Scientist: A tryptophan sits among aromatic and aliphatic side chains at this site on the FKBP-type domain of mouse FKBP14, a peptidyl-prolyl isomerase. The binder is a nanobody.

The target is: GDLMLVHYEGYLEKDGSLFHSTHKHNNGQPVWFTLGILEVLKGWDQGLKGMCVGEKRKLTVPPALGYGKEGKGKIPPESTLIFNIDLLEIR

The starting nanobody is: EVQLVESGGGLVQPGGSLRLSCAASGFTFSNYNMGWFRQAPGQEREFVALITRLFGKEDYSDSAKGRFTISRDNAKNTVYLQMNSLKPEDTGVYFCAARRTYRGGRLASGYEYWGQGTQVTVSS

The predicted pose of the binder on its target:
């Protein structure tokens, strides 16, 4: 239920390609979201529990906790995703 | 100044298709969840679809599921609604809307910015 402010980068595990970066694709601005309510990927809701302000965490998100068999946009079906996440603030 | 400008509405026969677009400006588009609502004459504005700002997760009303597809393009600051298999009961003014928060995202009262709407008429 906590509101979190993060910077992140997301990569496809298979080829290392970047699909999103808050530094590049969000005008350098971090994003905020509420943890635990499925606003974000399941892998984020599970993987970011207990994260502390100032912590940097790397998540490996399997397809079942990400975009599954369907994929989405630039994310192919059955993709494992790598996220580097920097927690700036909890509210 | 925030602007949301809908386009793509029109007159179409039952079973037809339309693609609505909503061009956004005046705010950081990628930080907002985007929604489509519609309003028929004499009725309250009703939720149609939502796409989240993070990861593009989609949510649909029961009437839209299987027929409508919401999508967004953050590079173009635009949200879309592809409407297939249109029925006369889909007739109304379609509004694009933006909100920062996700909880209660089907509720019109949580949306901060609204477009002026585009008319969709489904009639033989």
């Amino acid at each position: 239920g906590d509101l979190m402010l993060v910077h992140y980068e997301g990569y496809l595990e298979k080829d290392g390609s970047l699909f999103h970066s808050t530094h590049k694709h969000n005008n350098g601005q971090p994003v905020w979201f509420t943890l635990g309510i499925l606003e974000v990927l399941k892998g984020w809701d599970q993987g970011l529990k207990g994260m502390c302000v100032g912590e940097k965490r790397k998540l490996t998100v399997p397809p079942a906790l990400g975009y599954g068999k369907e994929g989405k946009g630039k994310i192919p079906p059955e993709s494992t995703l790598i996220f580097n996440i920097d927690l700036l603030e909890i509210r | 100044e925030v602007q949301l400008v809908e386009s793509g509405g029109g007159l179409v026969q039952p079973g037809g298709s339309l693609r609505l677009s909503c061009a956004a400006s005046g705010f950081t588009f990628s930080n907002y969840n985007m929604g489509w609502f519609r309003q028929a004459p004499g009725q309250e504005r009703e939720f149609v679809a939502l796409i989240t700002r993070l990861f593009g997760k989609e949510d649909y009303s029961d009437s839209a599921k299987g027929r409508f597809t919401i999508s967004r393009d953050n590079a173009k600051n635009t949200v879309y609604l592809q409407m297939n298999s249109l029925k006369p009961e889909d007739t109304g003014v379609y509004f694009c809307a933006a909100r920062r928060t996700y909880r209660g995202g089907r509720l019109a009262s949580g949306y901060e910015y609204w477009g002026q709407g585009t008319q969709v008429t489904v009639s033989s």

Colleague: All structures and outcomes here are computed, so they are plausible but untested. Numbering runs sequentially along each chain, without an antibody scheme. Initially, the nanobody's CDR2 places Phe55 against target Trp44, while CDR3 covers target Ile37. Each variant is made from the template, the best design so far.

Scientist: What does Asn33Arg+Gly56Ala do?

Colleague: Predicted affinity is far lower, with no reliable pose. In the template, CDR1's Asn33 grazes target Glu39, and Gly56's backbone hydrogen-bonds to target Lys72. Either larger side chain might crowd the interface.

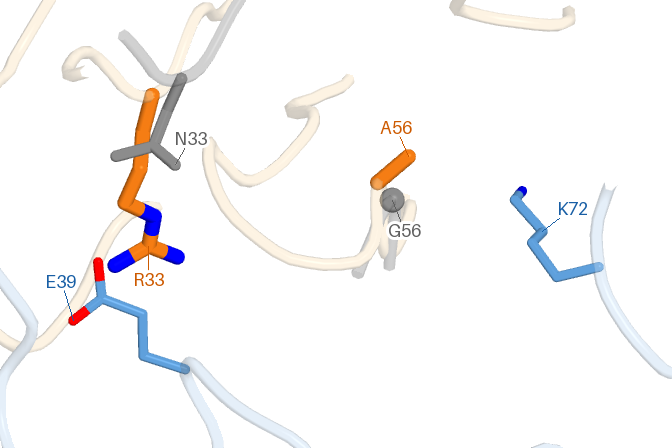
Gly56Ala+Asn33Arg near target Glu39 and Lys72, with old side chains gray, new ones orange and target residues blue. These views use one predicted model apiece and draw its polar contacts as dashes; only those that persist from model to model count as bonds in the text.

Scientist: And Ser30Gln+Gly105Arg, in CDR1 and CDR3?

Colleague: It scores above the start and becomes the template. Gln30 hydrogen-bonds to target Asn26 as serine does, position 105 makes no lasting contact either way, and binder Leu54 loses target Val40. These contacts don't explain the gain.

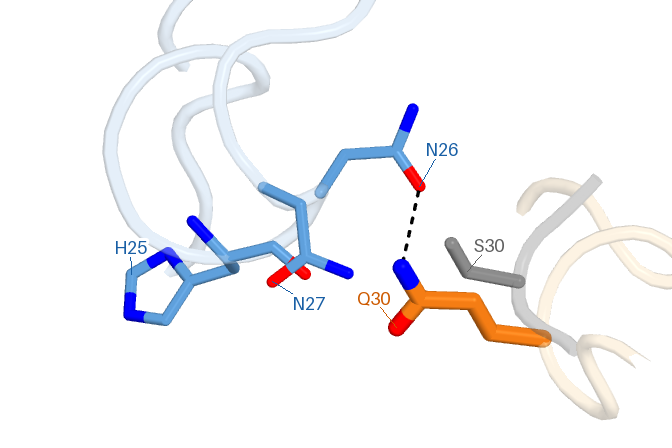
Ser30Gln beside target His25, Asn26 and Asn27.

Scientist: What about Leu54Asn+Tyr102Asn?

Colleague: That scores far below the template, and its placement is uncertain. CDR2's Leu54 rests on target Val31 and Phe33, and CDR3's Tyr102 on target Ile37, Leu38 and Glu39. Small, polar asparagine probably suits these largely greasy patches poorly.

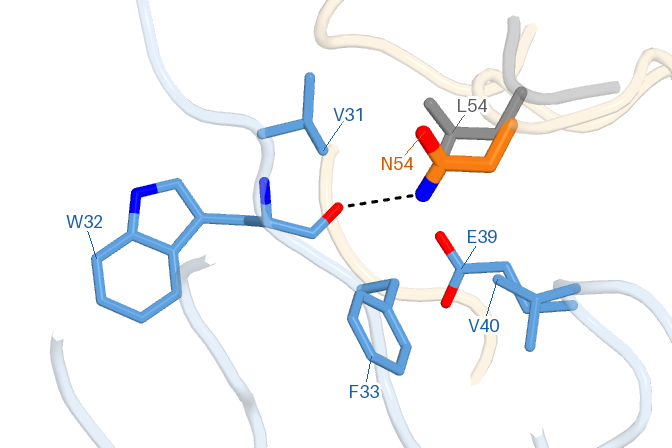
Leu54Asn near target Val31, Phe33 and Val40.

Scientist: How does Glu58Asp+Tyr102Gly fare?

Colleague: Predicted affinity is lower. Asp58 keeps the salt bridge to target Lys72, but Gly102, lacking a side chain, only brushes target Ile37. The nanobody shifts, gaining hydrogen bonds to target Glu39's backbone, while Gln30 loses target Asn26 and Phe55 stops packing against target Tyr67 and Phe83.

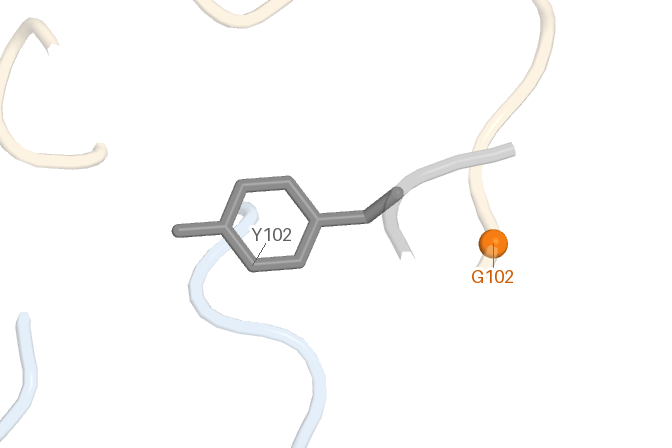
Tyr102Gly, with the old binder laid onto the new pose.

Scientist: What happens with Phe55Leu+Lys57Val, both in CDR2?

Colleague: Predicted affinity is higher, so both mutations carry forward. Leu55 stops packing against target Tyr67 but keeps its backbone hydrogen bond to it, and still occupies the target pocket of Tyr8, Val40, Leu41, Trp44 and Phe83. Position 57 trades hydrogen bonds to the target backbone at Leu38 and Val40 for packing against Glu39, Val40 and Leu41. Binder Leu54 also gains target Tyr8 and Val40, suggesting a snugger loop.

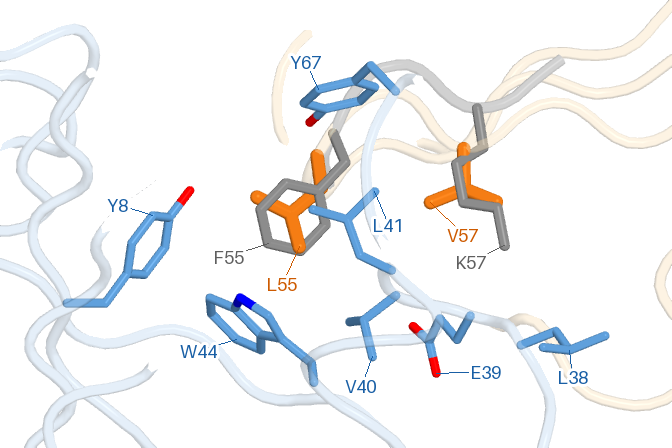
Phe55Leu+Lys57Val among target Tyr8, Val40, Leu41, Trp44 and Tyr67.

Scientist: And Arg53Ser+Leu54Ile, in the same loop?

Colleague: This scores above the template and replaces it. Ser53 gives up arginine's salt bridge to target Glu39 and hydrogen bond to target Trp32's backbone. Ile54 retains target Tyr8, Val31, Phe33 and Val40, and adds Glu39. Arginine's polar contacts seem dispensable here, though neither mutation is isolated.

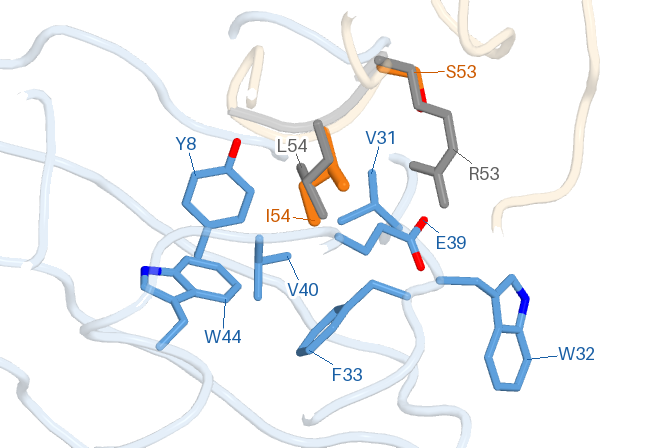
Leu54Ile+Arg53Ser near target Val31, Trp32, Phe33 and Glu39.

Scientist: What comes of Val57Trp+Glu58Asp?

Colleague: Much lower predicted affinity, and no dependable pose. Val57 lies against target Glu39, Val40 and Leu41, where tryptophan may be too bulky. Asp58 can reach target Lys72 in the earlier variant, but that one also loses, so the shorter acid may contribute.

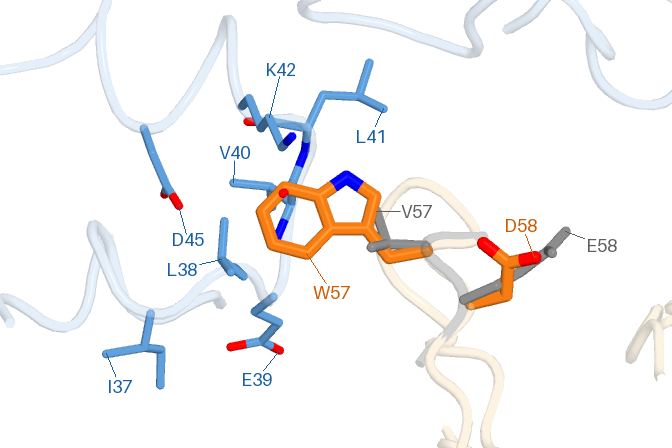
Val57Trp+Glu58Asp laid onto the template's pose, near target Glu39, Val40 and Leu41.

Scientist: How about Asn31Tyr+Val57Ile?

Colleague: It scores below the template. In CDR1, position 31 goes from skimming target Asn26 to leaning on target Gln29. Ile57 keeps valine's partners, yet binder Thr52 loses its packing and hydrogen bond with target Glu39. Either enlargement might nudge CDR2.

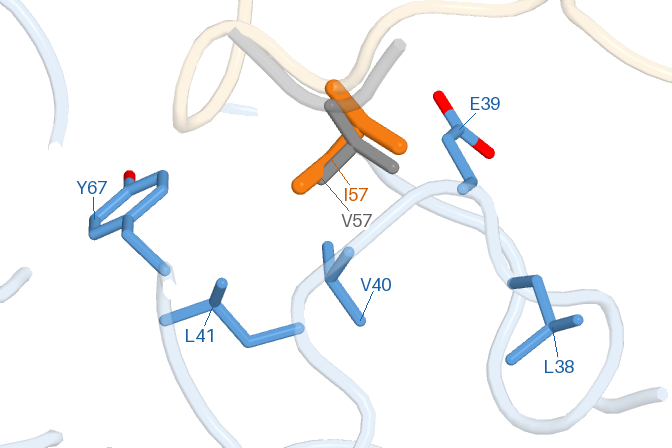
Val57Ile beside target Glu39, Val40 and Leu41.

Scientist: And Thr52Tyr+Leu55Phe?

Colleague: Predicted affinity is far lower. Tyr52 still touches target Glu39 but lacks threonine's hydrogen bond to its backbone. Phe55 keeps leucine's contacts, and binder Arg105 gains target Ile37. However, Ile54 loses target Glu39 and Val40, and Val57 loses target Leu41, as though the rings unseat the loop.

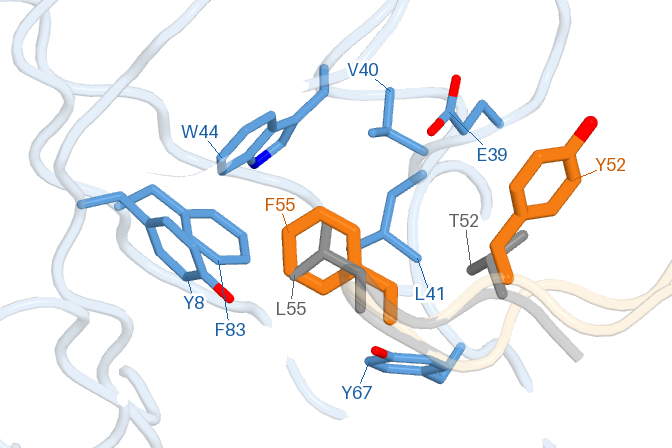
Leu55Phe+Thr52Tyr near target Glu39, Trp44 and Phe83.

Scientist: What does Leu55Arg+Gly56Arg give?

Colleague: It scores far below the template, with no convincing placement. Arg55 would put a charge in leucine's hydrophobic pocket, and Arg56 might distort the backbone that bonds to target Lys72.

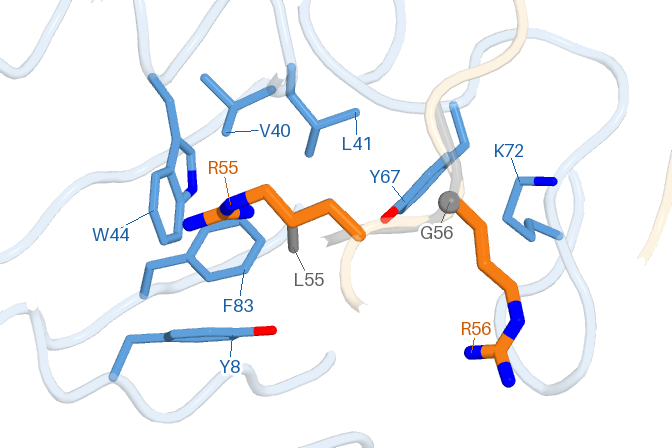
Leu55Arg+Gly56Arg laid onto the template's pose, near target Trp44, Tyr67 and Lys72.

Scientist: What about Gln30Pro+Leu55Ile?

Colleague: Predicted affinity is much lower, and the pose is unresolved. Proline cannot reproduce glutamine's side-chain hydrogen bonding near target Asn26 and may bend CDR1. Isoleucine branches closer to the backbone than leucine and may fit the pocket badly.

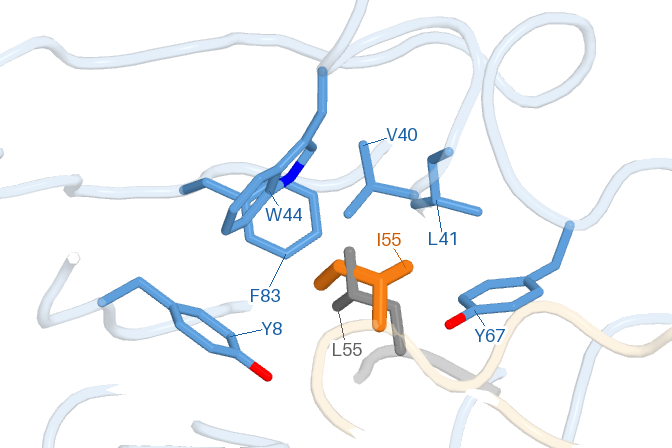
Leu55Ile among target Tyr8, Trp44, Tyr67 and Phe83.

Scientist: And Ile54Thr+Val57Tyr?

Colleague: This variant scores far below the template and has no trustworthy pose. Threonine brings a hydroxyl to isoleucine's nonpolar patch at target Val31 and Phe33. Tyrosine, like tryptophan, may overfill valine's place beside target Leu41.

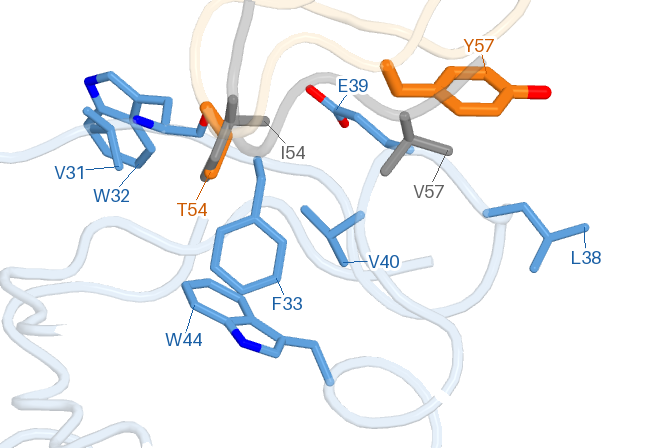
Ile54Thr+Val57Tyr near target Val31, Phe33, Glu39 and Val40.

Scientist: How does Thr52Ile+Arg103Tyr do?

Colleague: Its predicted affinity is far lower, with the placement in doubt. Isoleucine lacks threonine's hydroxyl, the likely donor to target Glu39's backbone. CDR3's Arg103 only skims target Gly1, Thr34 and Ile37, so position 52 is the likelier cause, though unproven.

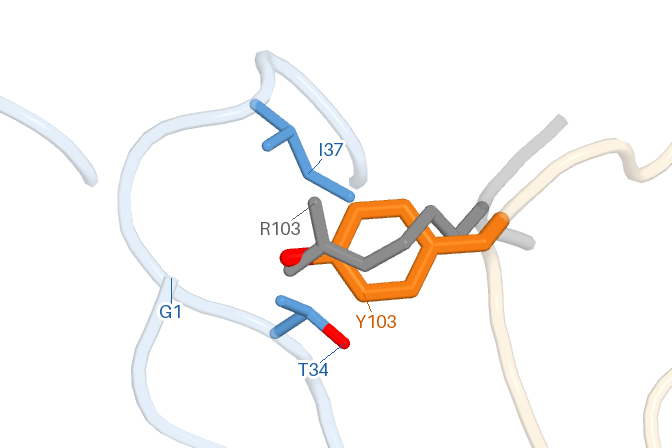
Arg103Tyr near target Gly1, Thr34 and Ile37.

Scientist: What follows from Ile54Met+Tyr102Trp?

Colleague: The pair scores far below the template. Met54 reaches target Trp44 but leaves Glu39, while Trp102 moves tyrosine's hydrogen bond from the target backbone at Leu38 to Ile37. Binder Thr52 loses target Glu39, and Val57 loses target Leu41, so the extra reach apparently costs neighboring contacts.

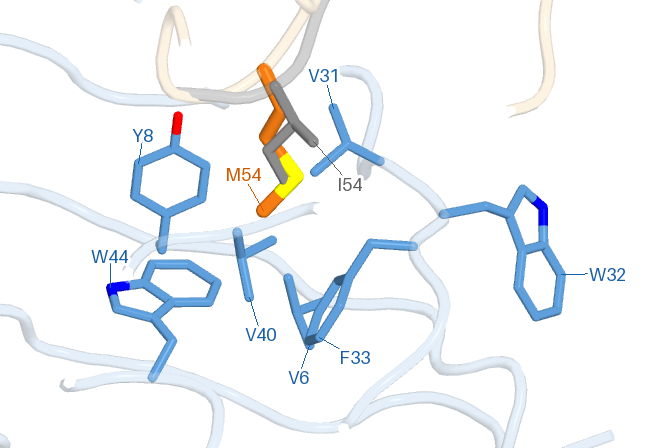
Ile54Met near target Tyr8, Val31, Phe33 and Trp44.

Scientist: And Leu55Phe+Ala108Pro?

Colleague: Predicted affinity is lower. Position 108 in CDR3 has no stable target contact before or after. Phe55 keeps the pocket contacts, but Ile54 loses target Val31 and Glu39, and Val57 again loses target Leu41.

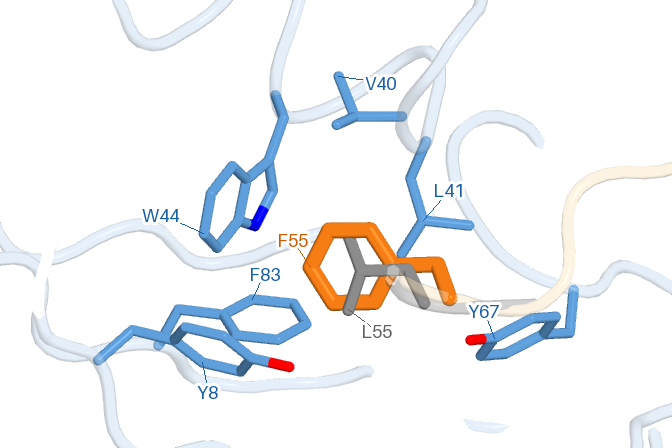
Leu55Phe among target Tyr8, Leu41, Trp44 and Phe83.

Scientist: What about Gln30Ser+Leu55Phe?

Colleague: That scores far below the template. Ser30 only grazes target Asn26, losing the hydrogen bond. Phe55 matches leucine's contacts, while Ile54 loses target Phe33 and Glu39, and Val57 loses target Leu41. Every return to phenylalanine costs both neighbors contacts, suggesting the ring displaces them.

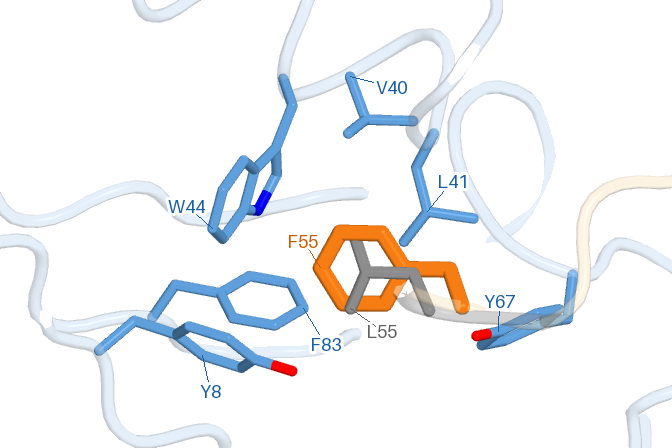
Leu55Phe beside target Val40, Leu41 and Tyr67.

Scientist: And Ile54Val+Tyr102Phe?

Colleague: Here predicted affinity is lower. The shorter Val54 retains only target Val31 and Val40. Phe102, without the hydroxyl, loses the hydrogen bond to target Leu38 and just brushes Ile37 and Glu39. A new hydrogen bond from binder Asn33 to target Glu39 apparently doesn't compensate.

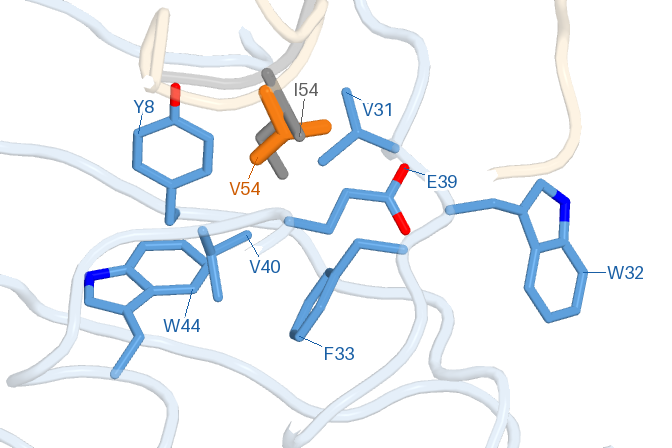
Ile54Val near target Tyr8, Val31, Phe33 and Val40.

Scientist: Which design is best overall?

Colleague: The one carrying Ser30Gln+Arg53Ser+Leu54Ile+Phe55Leu+Lys57Val+Gly105Arg. Its predicted affinity is far higher than the start's, and its interface is modelled confidently.

Its sequence is: EVQLVESGGGLVQPGGSLRLSCAASGFTFQNYNMGWFRQAPGQEREFVALITSILGVEDYSDSAKGRFTISRDNAKNTVYLQMNSLKPEDTGVYFCAARRTYRGRRLASGYEYWGQGTQVTVSS

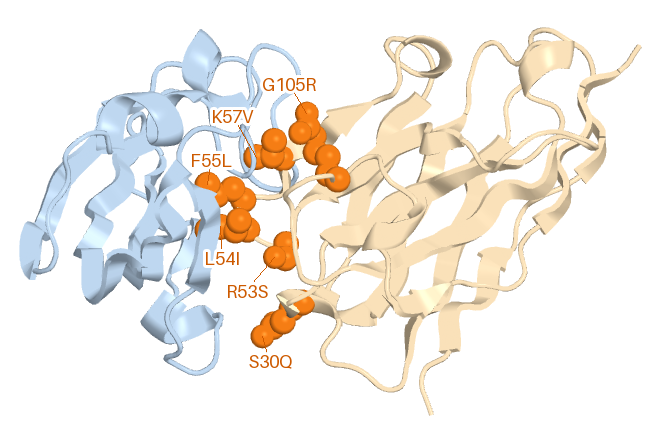
The final complex, with the target pale blue, the binder pale orange and changed side chains as orange spheres.

Scientist: So what does this target want from a binder?

Colleague: The predictions favor a closely fitted aliphatic CDR2: Leu55 in the target's Trp44 pocket, Ile54 against target Val31 and Phe33, and Val57 against target Val40 and Leu41. Around that core, they favor hydroxyl-bearing Thr52 and Tyr102 bonding to the target backbone at Glu39 and Leu38, Gly56 and acidic Glu58 engaging target Lys72, and polar Gln30 reaching target Asn26.

Because mutations come in pairs, individual preferences remain inferences. Still, the predictions argue against rings at binder positions 52, 55 and 57, charge or isoleucine at 55, polar, longer or shorter side chains at 54, and replacing Gly56 or Tyr102.